Mutating a minibinder against a SixA phosphatase family protein

The starting design is an 82-residue helical minibinder, modelled against a SixA phosphatase family protein from Balneatrix alpica. Its first two helices flank an exposed target loop, and the acidic turn between them lies against a basic patch. All structures and binding effects described here are computed, not measured.

Target sequence: MMKYLTLVRHAKSCWKNPLLKDHQRPLNRRGAEDAPRVGRHIAEQISQGVLPSVDLILHSDALRTCATAKLLANELGLLPQQLLASPALYECNGETLLNHIRLTQNSIQHLLVVGHNPGLMECYEELSDFRRDKFPTGAVLHLALPLLEDWQQLQSGQAEVRQFIRPKSLP

Starting binder sequence: MSAKEKLKEMLEALLAMLEEIMEDDDDYEDYTEDFRAVFAMLLEVSGDDSYYSYLKEFKRLLKEGKVEEAYEYIERLLKEVE

Computed backbone of the complex, before any changes:
């Protein structure tokens, strides 16, 4: 069974209080609506056999990434122990993100990451041929890792792009 | 937080919103409530009537869809605060 990596940028943030600490910036109303829609789409793909079930959501500890991850998990039917917050992922670069992905236990076949730019873009550009000028809020990139047996062995160029999704492209 | 620091934070918030608009291919109208809140705080904290004119020009650029020009405009204002 091949491993899968799904990269998600947190949903749209609220800027009504610009003086909030950035860690505490919440989703706005559209973001709170988009994240469940994205989650339902992923759940449908799983039910159709397009993707394996998500085993773990890894995310940073910002309020917006936590909220996005929780909304996705609810639609995917995940239990709370299947979500892992890591402060080190808060606005980290792509190298840091890759190093954390490599620490994933091998029993995890499908890892979903909720993170920030530019680290997400740096990560998928290192792993695959996928290139895009912008990776928007709530966007999803599904990557297959067909030859990967151990997350610790994850190397540059090993990922195959399966699908890019953005909230605006969903019904 | 000093008035100067608040002013910097609010101008930086405007830049962040504009970056998100450009990244998401959005219209500024998705952020109308956010812009209104930030503008009100900027006018209160600045105590400078010039900001009324600055925000009027910024809003004009946004309504005309000139998001990159609006971004550069706020960058110049931010440099003046520093």
């Amino acid at each position: 069974m091949m491993k899968y990596l799904t990269l998600v940028r947190h949903a749209k943030s609220c800027w009504k209080n610009p003086l909030l600490k950035d860690h505490q910036r919440p989703l706005n109303r559209r973001g709170a609506e988009d994240a469940p829609r994205v989650g339902r789409h992923i759940a449908e793909q799983i039910s159709q056999g397009v993707l394996p079930s998500v085993d773990l959501i890894l995310h940073s500890d910002a309020l917006r990434t936590c909220a996005t991850a929780k909304l996705l998990a609810n639609e995917l039917g995940l239990l709370p122990q299947q979500l892992l917050a890591s402060p080190a992922l808060y606005e980290c670069n792509g190298e840091t993100l890759l190093n954390h992905i490599r620490l994933t236990q091998n029993s995890i076949q499908h890892l979903l990451v909720v993170g920030h730019n530019p680290g997400l873009m740096e990560c998928y550009e290192e792993l695959s041929d996928f290139r895009r000028d912008k990776f928007p809020t709530g966007a999803v990139l599904h990557l297959a890792l067909p030859l990967l047996e151990d997350w610790q062995q994850l190397q540059s160029g090993q990922a195959e792009v399966r699908q890019f999704i953005r909230p605006k492209s969903l019904p | 937080m000093s008035a100067k620091e608040k002013l910097k934070e609010m101008l930086e918030a405007l830049l962040a919103m504009l970056e998100e608009i450009m990244e998401d291919d959005d219209d500024y109208e998705d952020y109308t409530e956010d812009f209104r809140a930030v503008f009100a705080m900027l006018l209160e904290v600045s105590g400078d009537d010039s900001y009324y004119s600055y925000l009027k020009e910024f809003k004009r650029l946004l309504k005309e869809g000139k998001v990159e020009e609006a971004y550069e405009y706020i960058e110049r204002l931010l440099k003046e605060v520093e």

Binder helix 1 covers target Trp15, Pro18 and Leu19, and helix 2 meets the same loop from Trp15 to Leu19. Binder Glu23, Asp24, Asp25, Asp26 and Asp30 form salt bridges with a cluster made up of target Arg9, Lys12, Arg30, Arg166 and Lys168. Each candidate is built from, and compared with, the parent sequence, meaning the best design up to that point. Mutations always refer to the binder.

1. Binding is evaluated for A13V with A37D, which together are predicted to hurt it. In helix 1, Val13 touches target Trp15 and Pro18 as alanine did, and in helix 2, Asp37 rests against target Lys16 without forming a salt bridge. Binder Lys6 loses target Leu19. These small shifts do not clearly explain the drop, and the starting design remains the parent.

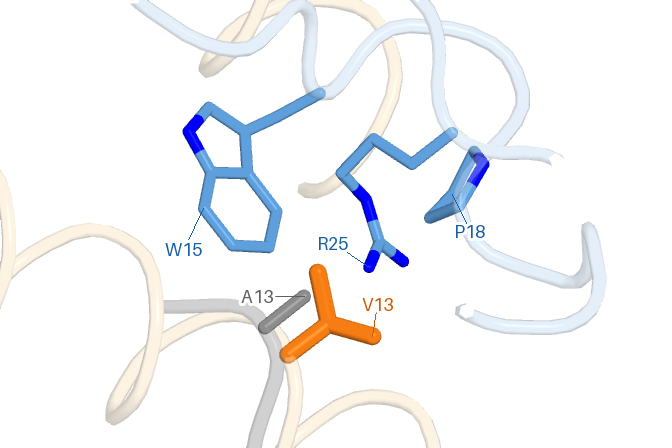
A13V beside target Trp15, Pro18 and Arg25, with the old side chain gray, the new one orange and target residues blue. Only one of the repeated predictions is pictured each time, with dashes for its possible hydrogen bonds; the text counts only contacts that most of the models share.

2. The E19K, M41K candidate is predicted to bind the target about as well as the parent sequence. Position 19 in helix 1 stays clear of the target with either charge. In helix 2, Lys41 gives up target Pro18 but keeps Leu19, perhaps because its long aliphatic stem partly stands in for methionine. Neither mutation is kept.

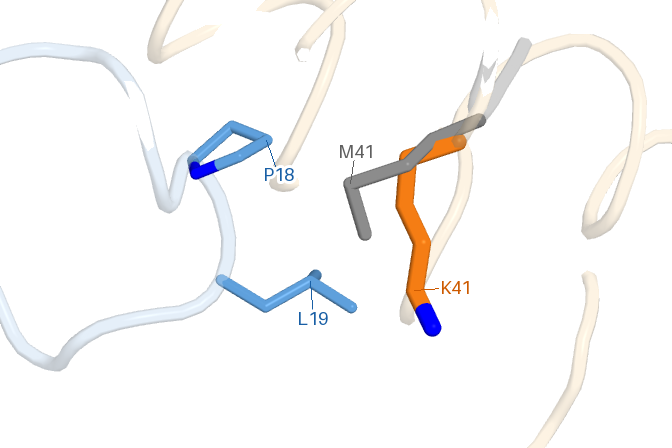
M41K with target Pro18 and Leu19.

3. For the D34E, F58V candidate, predicted affinity rises relative to the parent. Glu34 in helix 2 keeps aspartate's hydrogen bond to the backbone of target Trp15, and the longer side chain also reaches target Lys16. Binder Glu20 gains hydrogen bonds to target Ser13, while binder Tyr31 loses its bond to target Lys12. Position 58 in helix 3 is off the interface, though an indirect effect is possible. Both mutations carry forward.

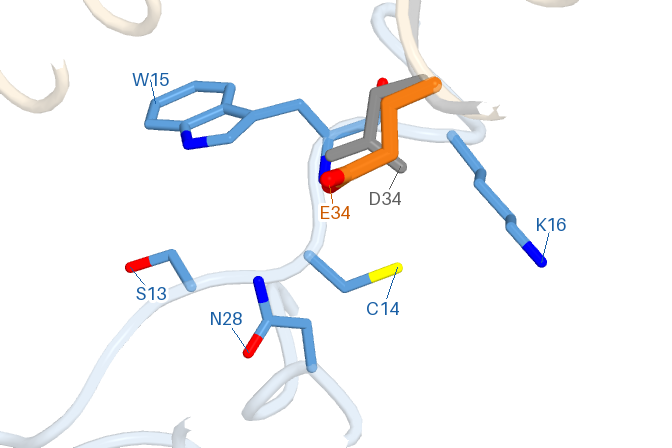
D34E with target Ser13, Cys14, Trp15, Lys16 and Asn28.

4. Summed up briefly, the prediction for K6L with E23Y is much worse. Leu6 touches target Leu19 as lysine did. At the end of helix 1, Tyr23 lies along target Lys134, Phe135 and Pro136, but gives up the salt bridge to target Arg9. Binder Met10 also leaves target Pro18 and Leu19. The new aromatic contacts may be poor compensation for these losses. The parent stands.

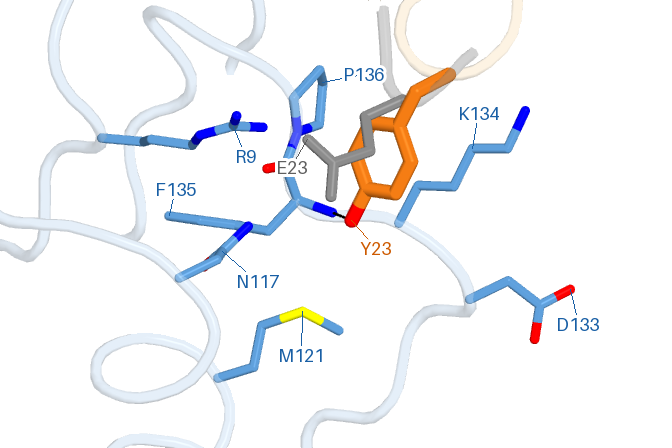
E23Y with target Arg9, Lys134, Phe135, Pro136 and nearby residues.

5. Binding is evaluated for A16R with D25G, which are predicted to help it. Like alanine, Arg16 in helix 1 touches target Trp15, but it also forms salt bridges with target Asp22 and Glu91, which plausibly outweigh the nearby positive charge of target Arg64. In the turn, Gly25 sheds salt bridges to target Lys134 and Arg166 while retaining the backbone hydrogen bond to Lys168. Arginine is the likelier contributor, though it is not tested alone. This candidate becomes the parent.

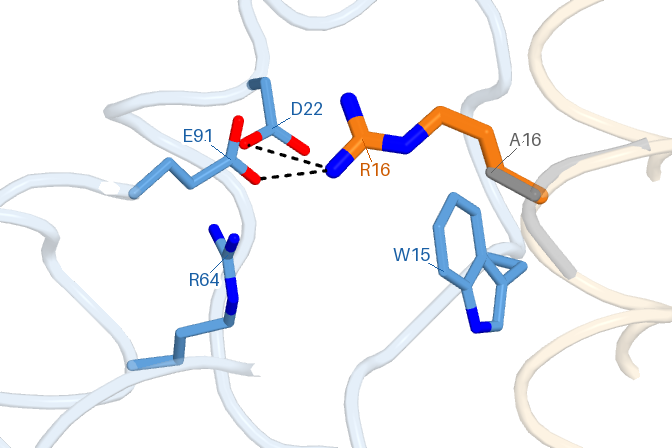
A16R with target Trp15, Asp22, Arg64 and Glu91.

6. The E9K, T32A candidate is expected to bind the target far more weakly. Lys9 in helix 1 settles against target Leu19, which glutamate only grazed, and position 32 in helix 2 has no lasting contact either way. Elsewhere, binder Arg16 loses its salt bridge to target Asp22 and binder Met10 loses target Pro18, suggesting that helix 1 sits differently. The mutations are dropped.

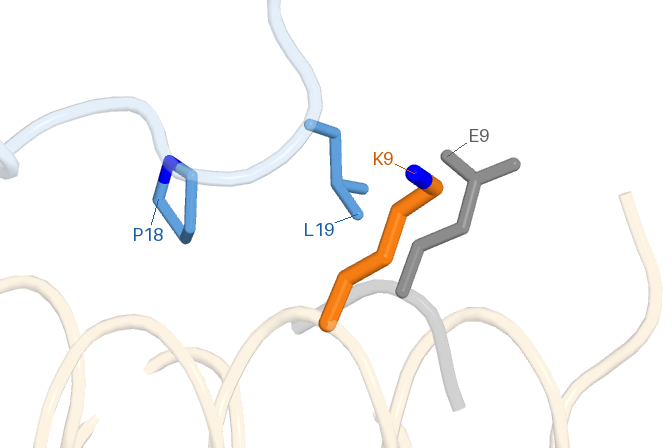
E9K with target Pro18 and Leu19.

7. For D30E with M41V, both in helix 2, computed affinity falls. Glu30 only brushes target Arg30, against which aspartate rested. The shorter Val41 still touches target Pro18 and Leu19, but binder Lys6, Met10 and Ala13 each lose contact with one of them. Looser coverage of this nonpolar patch may outweigh the salt bridges gained by binder Glu20 and Asp24. The parent is retained.

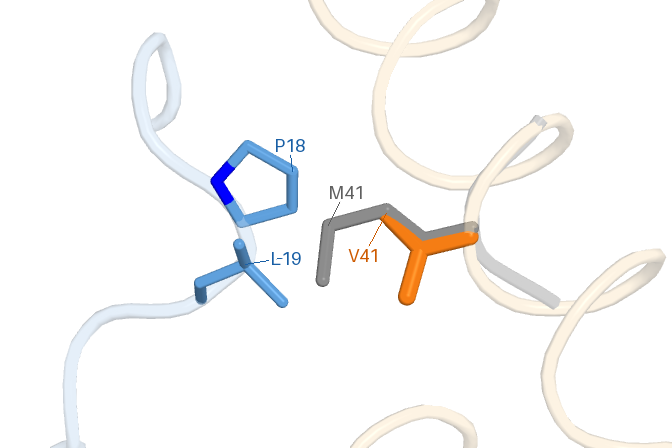
M41V with target Pro18 and Leu19, the old binder superimposed on the new pose.

8. The short verdict on R16D with E20W is a far worse prediction. The complex cannot be modelled reliably, so the new contacts are unknown. In the parent's arrangement, Asp16 would face target Asp22 and Glu91 with a repelling charge. Trp20 would replace the carboxylate that hydrogen bonds to target Ser13 with a bulky ring. Either could be disruptive, and neither is kept.

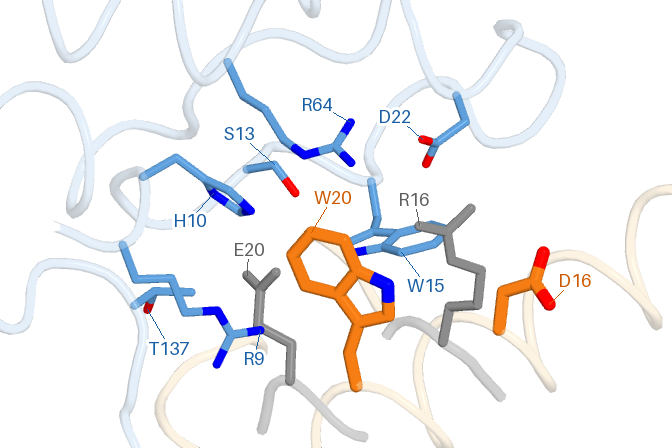
E20W and R16D with target Ser13, Trp15, Asp22, Thr137 and nearby residues.

9. Binding is evaluated for D30L with Y31R in helix 2, and the prediction is that they neither help nor hurt. Leu30 largely withdraws from target Arg30, and binder Asp26 loses its salt bridge to that residue. Arg31 hydrogen bonds to the backbone of target Ser13, where tyrosine had only glancing contacts nearby, but brings positive charge close to target Lys12. Gains and losses may cancel. The parent is unchanged.

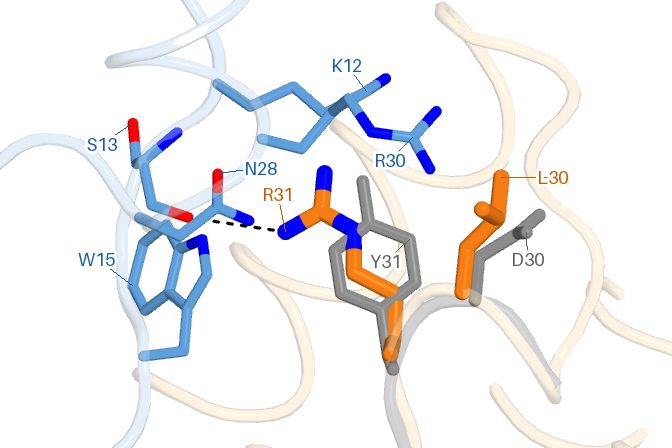
Y31R and D30L with target Lys12, Ser13, Trp15, Asn28 and Arg30.

10. The E20K, D30Q candidate is predicted to bind the target much worse. No trustworthy binding arrangement emerges. Lysine cannot accept hydrogen bonds as Glu20 can at target Ser13, and it would add positive charge near target Arg9 and Lys12. Gln30 removes an acid beside target Arg30. Since the previous candidate tolerates losing that acid, position 20 is the stronger suspect. Both mutations are discarded.

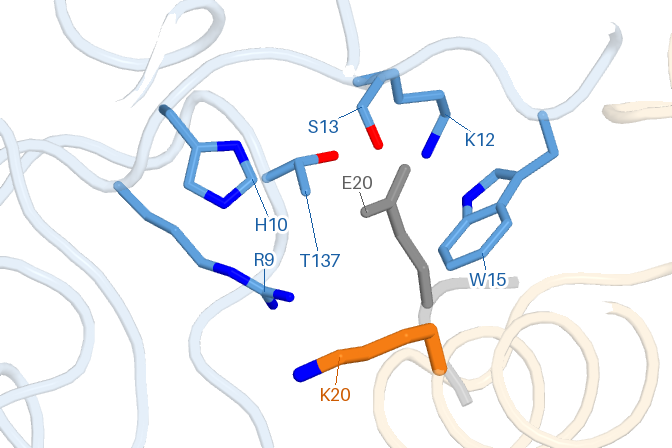
E20K with target Arg9, His10, Lys12, Ser13, Trp15 and Thr137.

11. For the R16T, V38L candidate, modelled affinity falls below the parent's. Thr16 still touches target Trp15, but is short and uncharged, and the salt bridges to target Asp22 and Glu91 disappear. Leu38 in helix 2 meets target Pro18 just as valine did. The lost charge pairing is the more evident explanation, and the parent stays.

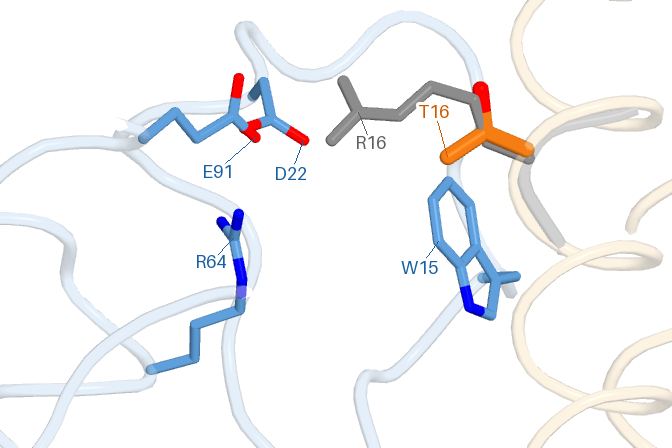
R16T with target Trp15, Asp22, Arg64 and Glu91.

12. In short, D30R with V38D is predicted to be much worse. The binder's new Arg30 makes no sustained contact, possibly because the target's own Arg30 repels it. Asp38 hydrogen bonds to the backbone of target Lys16 and Asn17, but puts a charge against the nonpolar Pro18 ring. Binder Glu34 loses its bond to the target Trp15 backbone, and binder Met10 loses Pro18. The candidate is set aside.

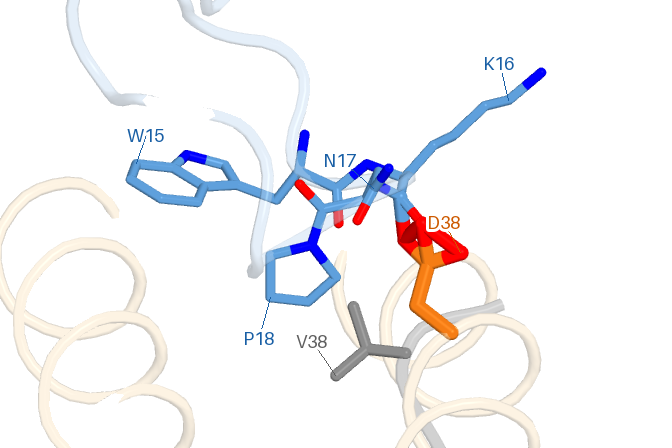
V38D with target Trp15, Lys16, Asn17 and Pro18.

13. Binding is evaluated for E9R with E34D, which are predicted to hurt it severely. Arg9 of the binder gains a hydrogen bond to the backbone of target Leu19. Asp34 keeps the bond to the target Trp15 backbone but loses the one that the parent's glutamate makes to target Asn28, probably for lack of reach. Binder Asp30 also leaves target Arg30. The contacts only partly account for so large a drop, and the parent holds.

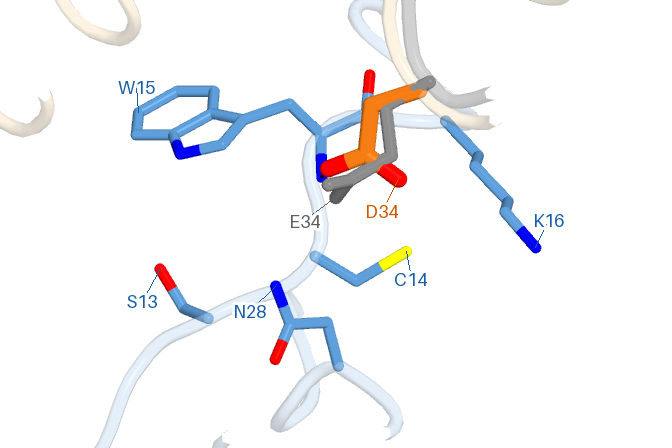
E34D with target Ser13, Cys14, Trp15, Lys16 and Asn28.

14. The T32A, A40E candidate is computed to bind the target far worse. Neither helix 2 position contacts the target consistently, before or after, so direct contacts offer no explanation. As in candidate 6, which shares T32A, binder Arg16 loses target Asp22 and binder Glu20 loses the target Ser13 backbone. Thr32 may support the binder's shape, but T32A never appears alone. Nothing carries forward.

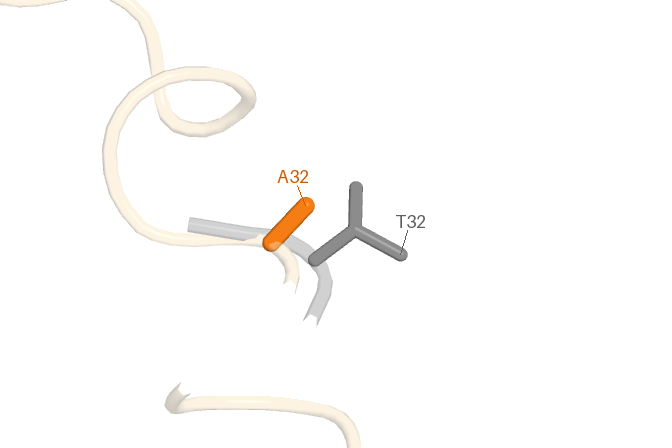
T32A, with no target residue near enough to be drawn.

15. For A13M with R16G, predicted affinity falls sharply. Met13 adds target Trp15 to alanine's contact with Pro18. Gly16, however, scarcely reaches Trp15 and forfeits the salt bridges to target Asp22 and Glu91; glycine also tends to destabilize a helix. Binder Lys6 and Met10 both lose target Leu19, so helix 1 may be displaced. The parent is kept.

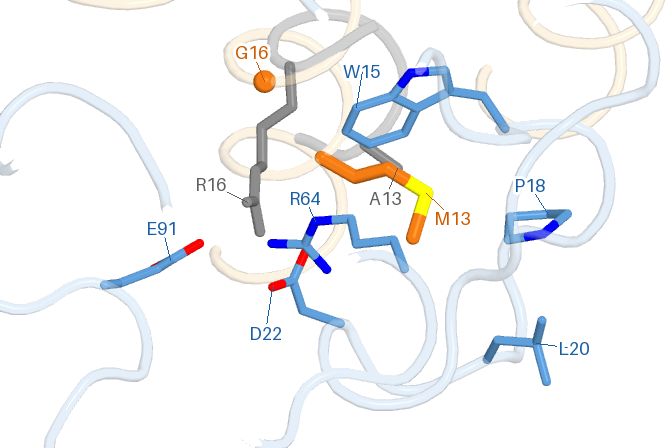
R16G and A13M with target Trp15, Pro18, Leu20, Asp22, Arg64 and Glu91.

16. Put briefly, the forecast for D26E with E34H is much worse. Glu26 in the turn keeps the salt bridge to target Arg30 but loses those to Lys12 and Lys168, suggesting that aspartate's shorter length suits this cluster. His34 retains the hydrogen bond to the target Trp15 backbone and touches Pro18, but gives up Lys16 and Asn28. Binder Gly25 also loses target Lys168. Neither mutation is adopted.

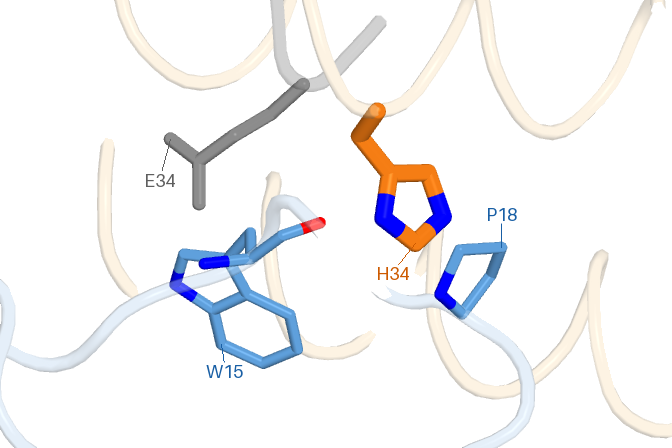
E34H with target Trp15 and Pro18, the old binder superimposed on the new pose.

The best design overall is candidate 5, which carries A16R, D25G, D34E and F58V. It is predicted to bind better than the starting design, and its interface is modelled with confidence.

Final binder sequence: MSAKEKLKEMLEALLRMLEEIMEDGDDYEDYTEEFRAVFAMLLEVSGDDSYYSYLKEVKRLLKEGKVEEAYEYIERLLKEVE

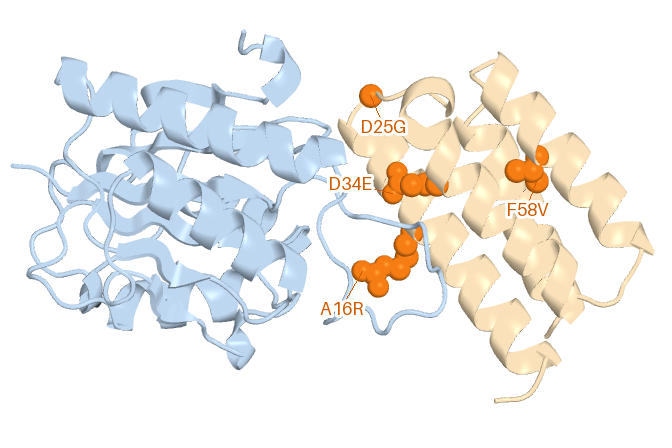
The whole final complex, with the target pale blue, the binder pale orange and side chains that differ from the start as orange spheres.

Because mutations come in pairs, the preferences at single positions are inferences. The predictions favor an acidic turn against the target's basic patch: binder Glu23 for target Arg9, binder Asp24 for target Lys12 and Thr137, and the short binder Asp26 for target Lys12, Arg30 and Lys168. Position 25 works as glycine, bonding through its backbone, and the acid at position 30 appears dispensable in at least one pairing.

Along the helices, the predictions favor a long, positive Arg16 reaching target Asp22 and Glu91, Glu20 hydrogen bonding to target Ser13, and Glu34 spanning the target Trp15 backbone and Asn28. They also favor nonpolar cover for target Trp15, Pro18 and Leu19, supplied by binder Met10, Ala13, Met17, Val38 and Met41, although lysine is tolerated at position 41.

The predictions argue against short or acidic side chains at binder position 16, bulky or positive ones at 20, positive ones at 9, arginine at 30, aspartate at 38, and replacing Glu23 or lengthening Asp26. They also counsel caution with Thr32, even though it lies off the interface.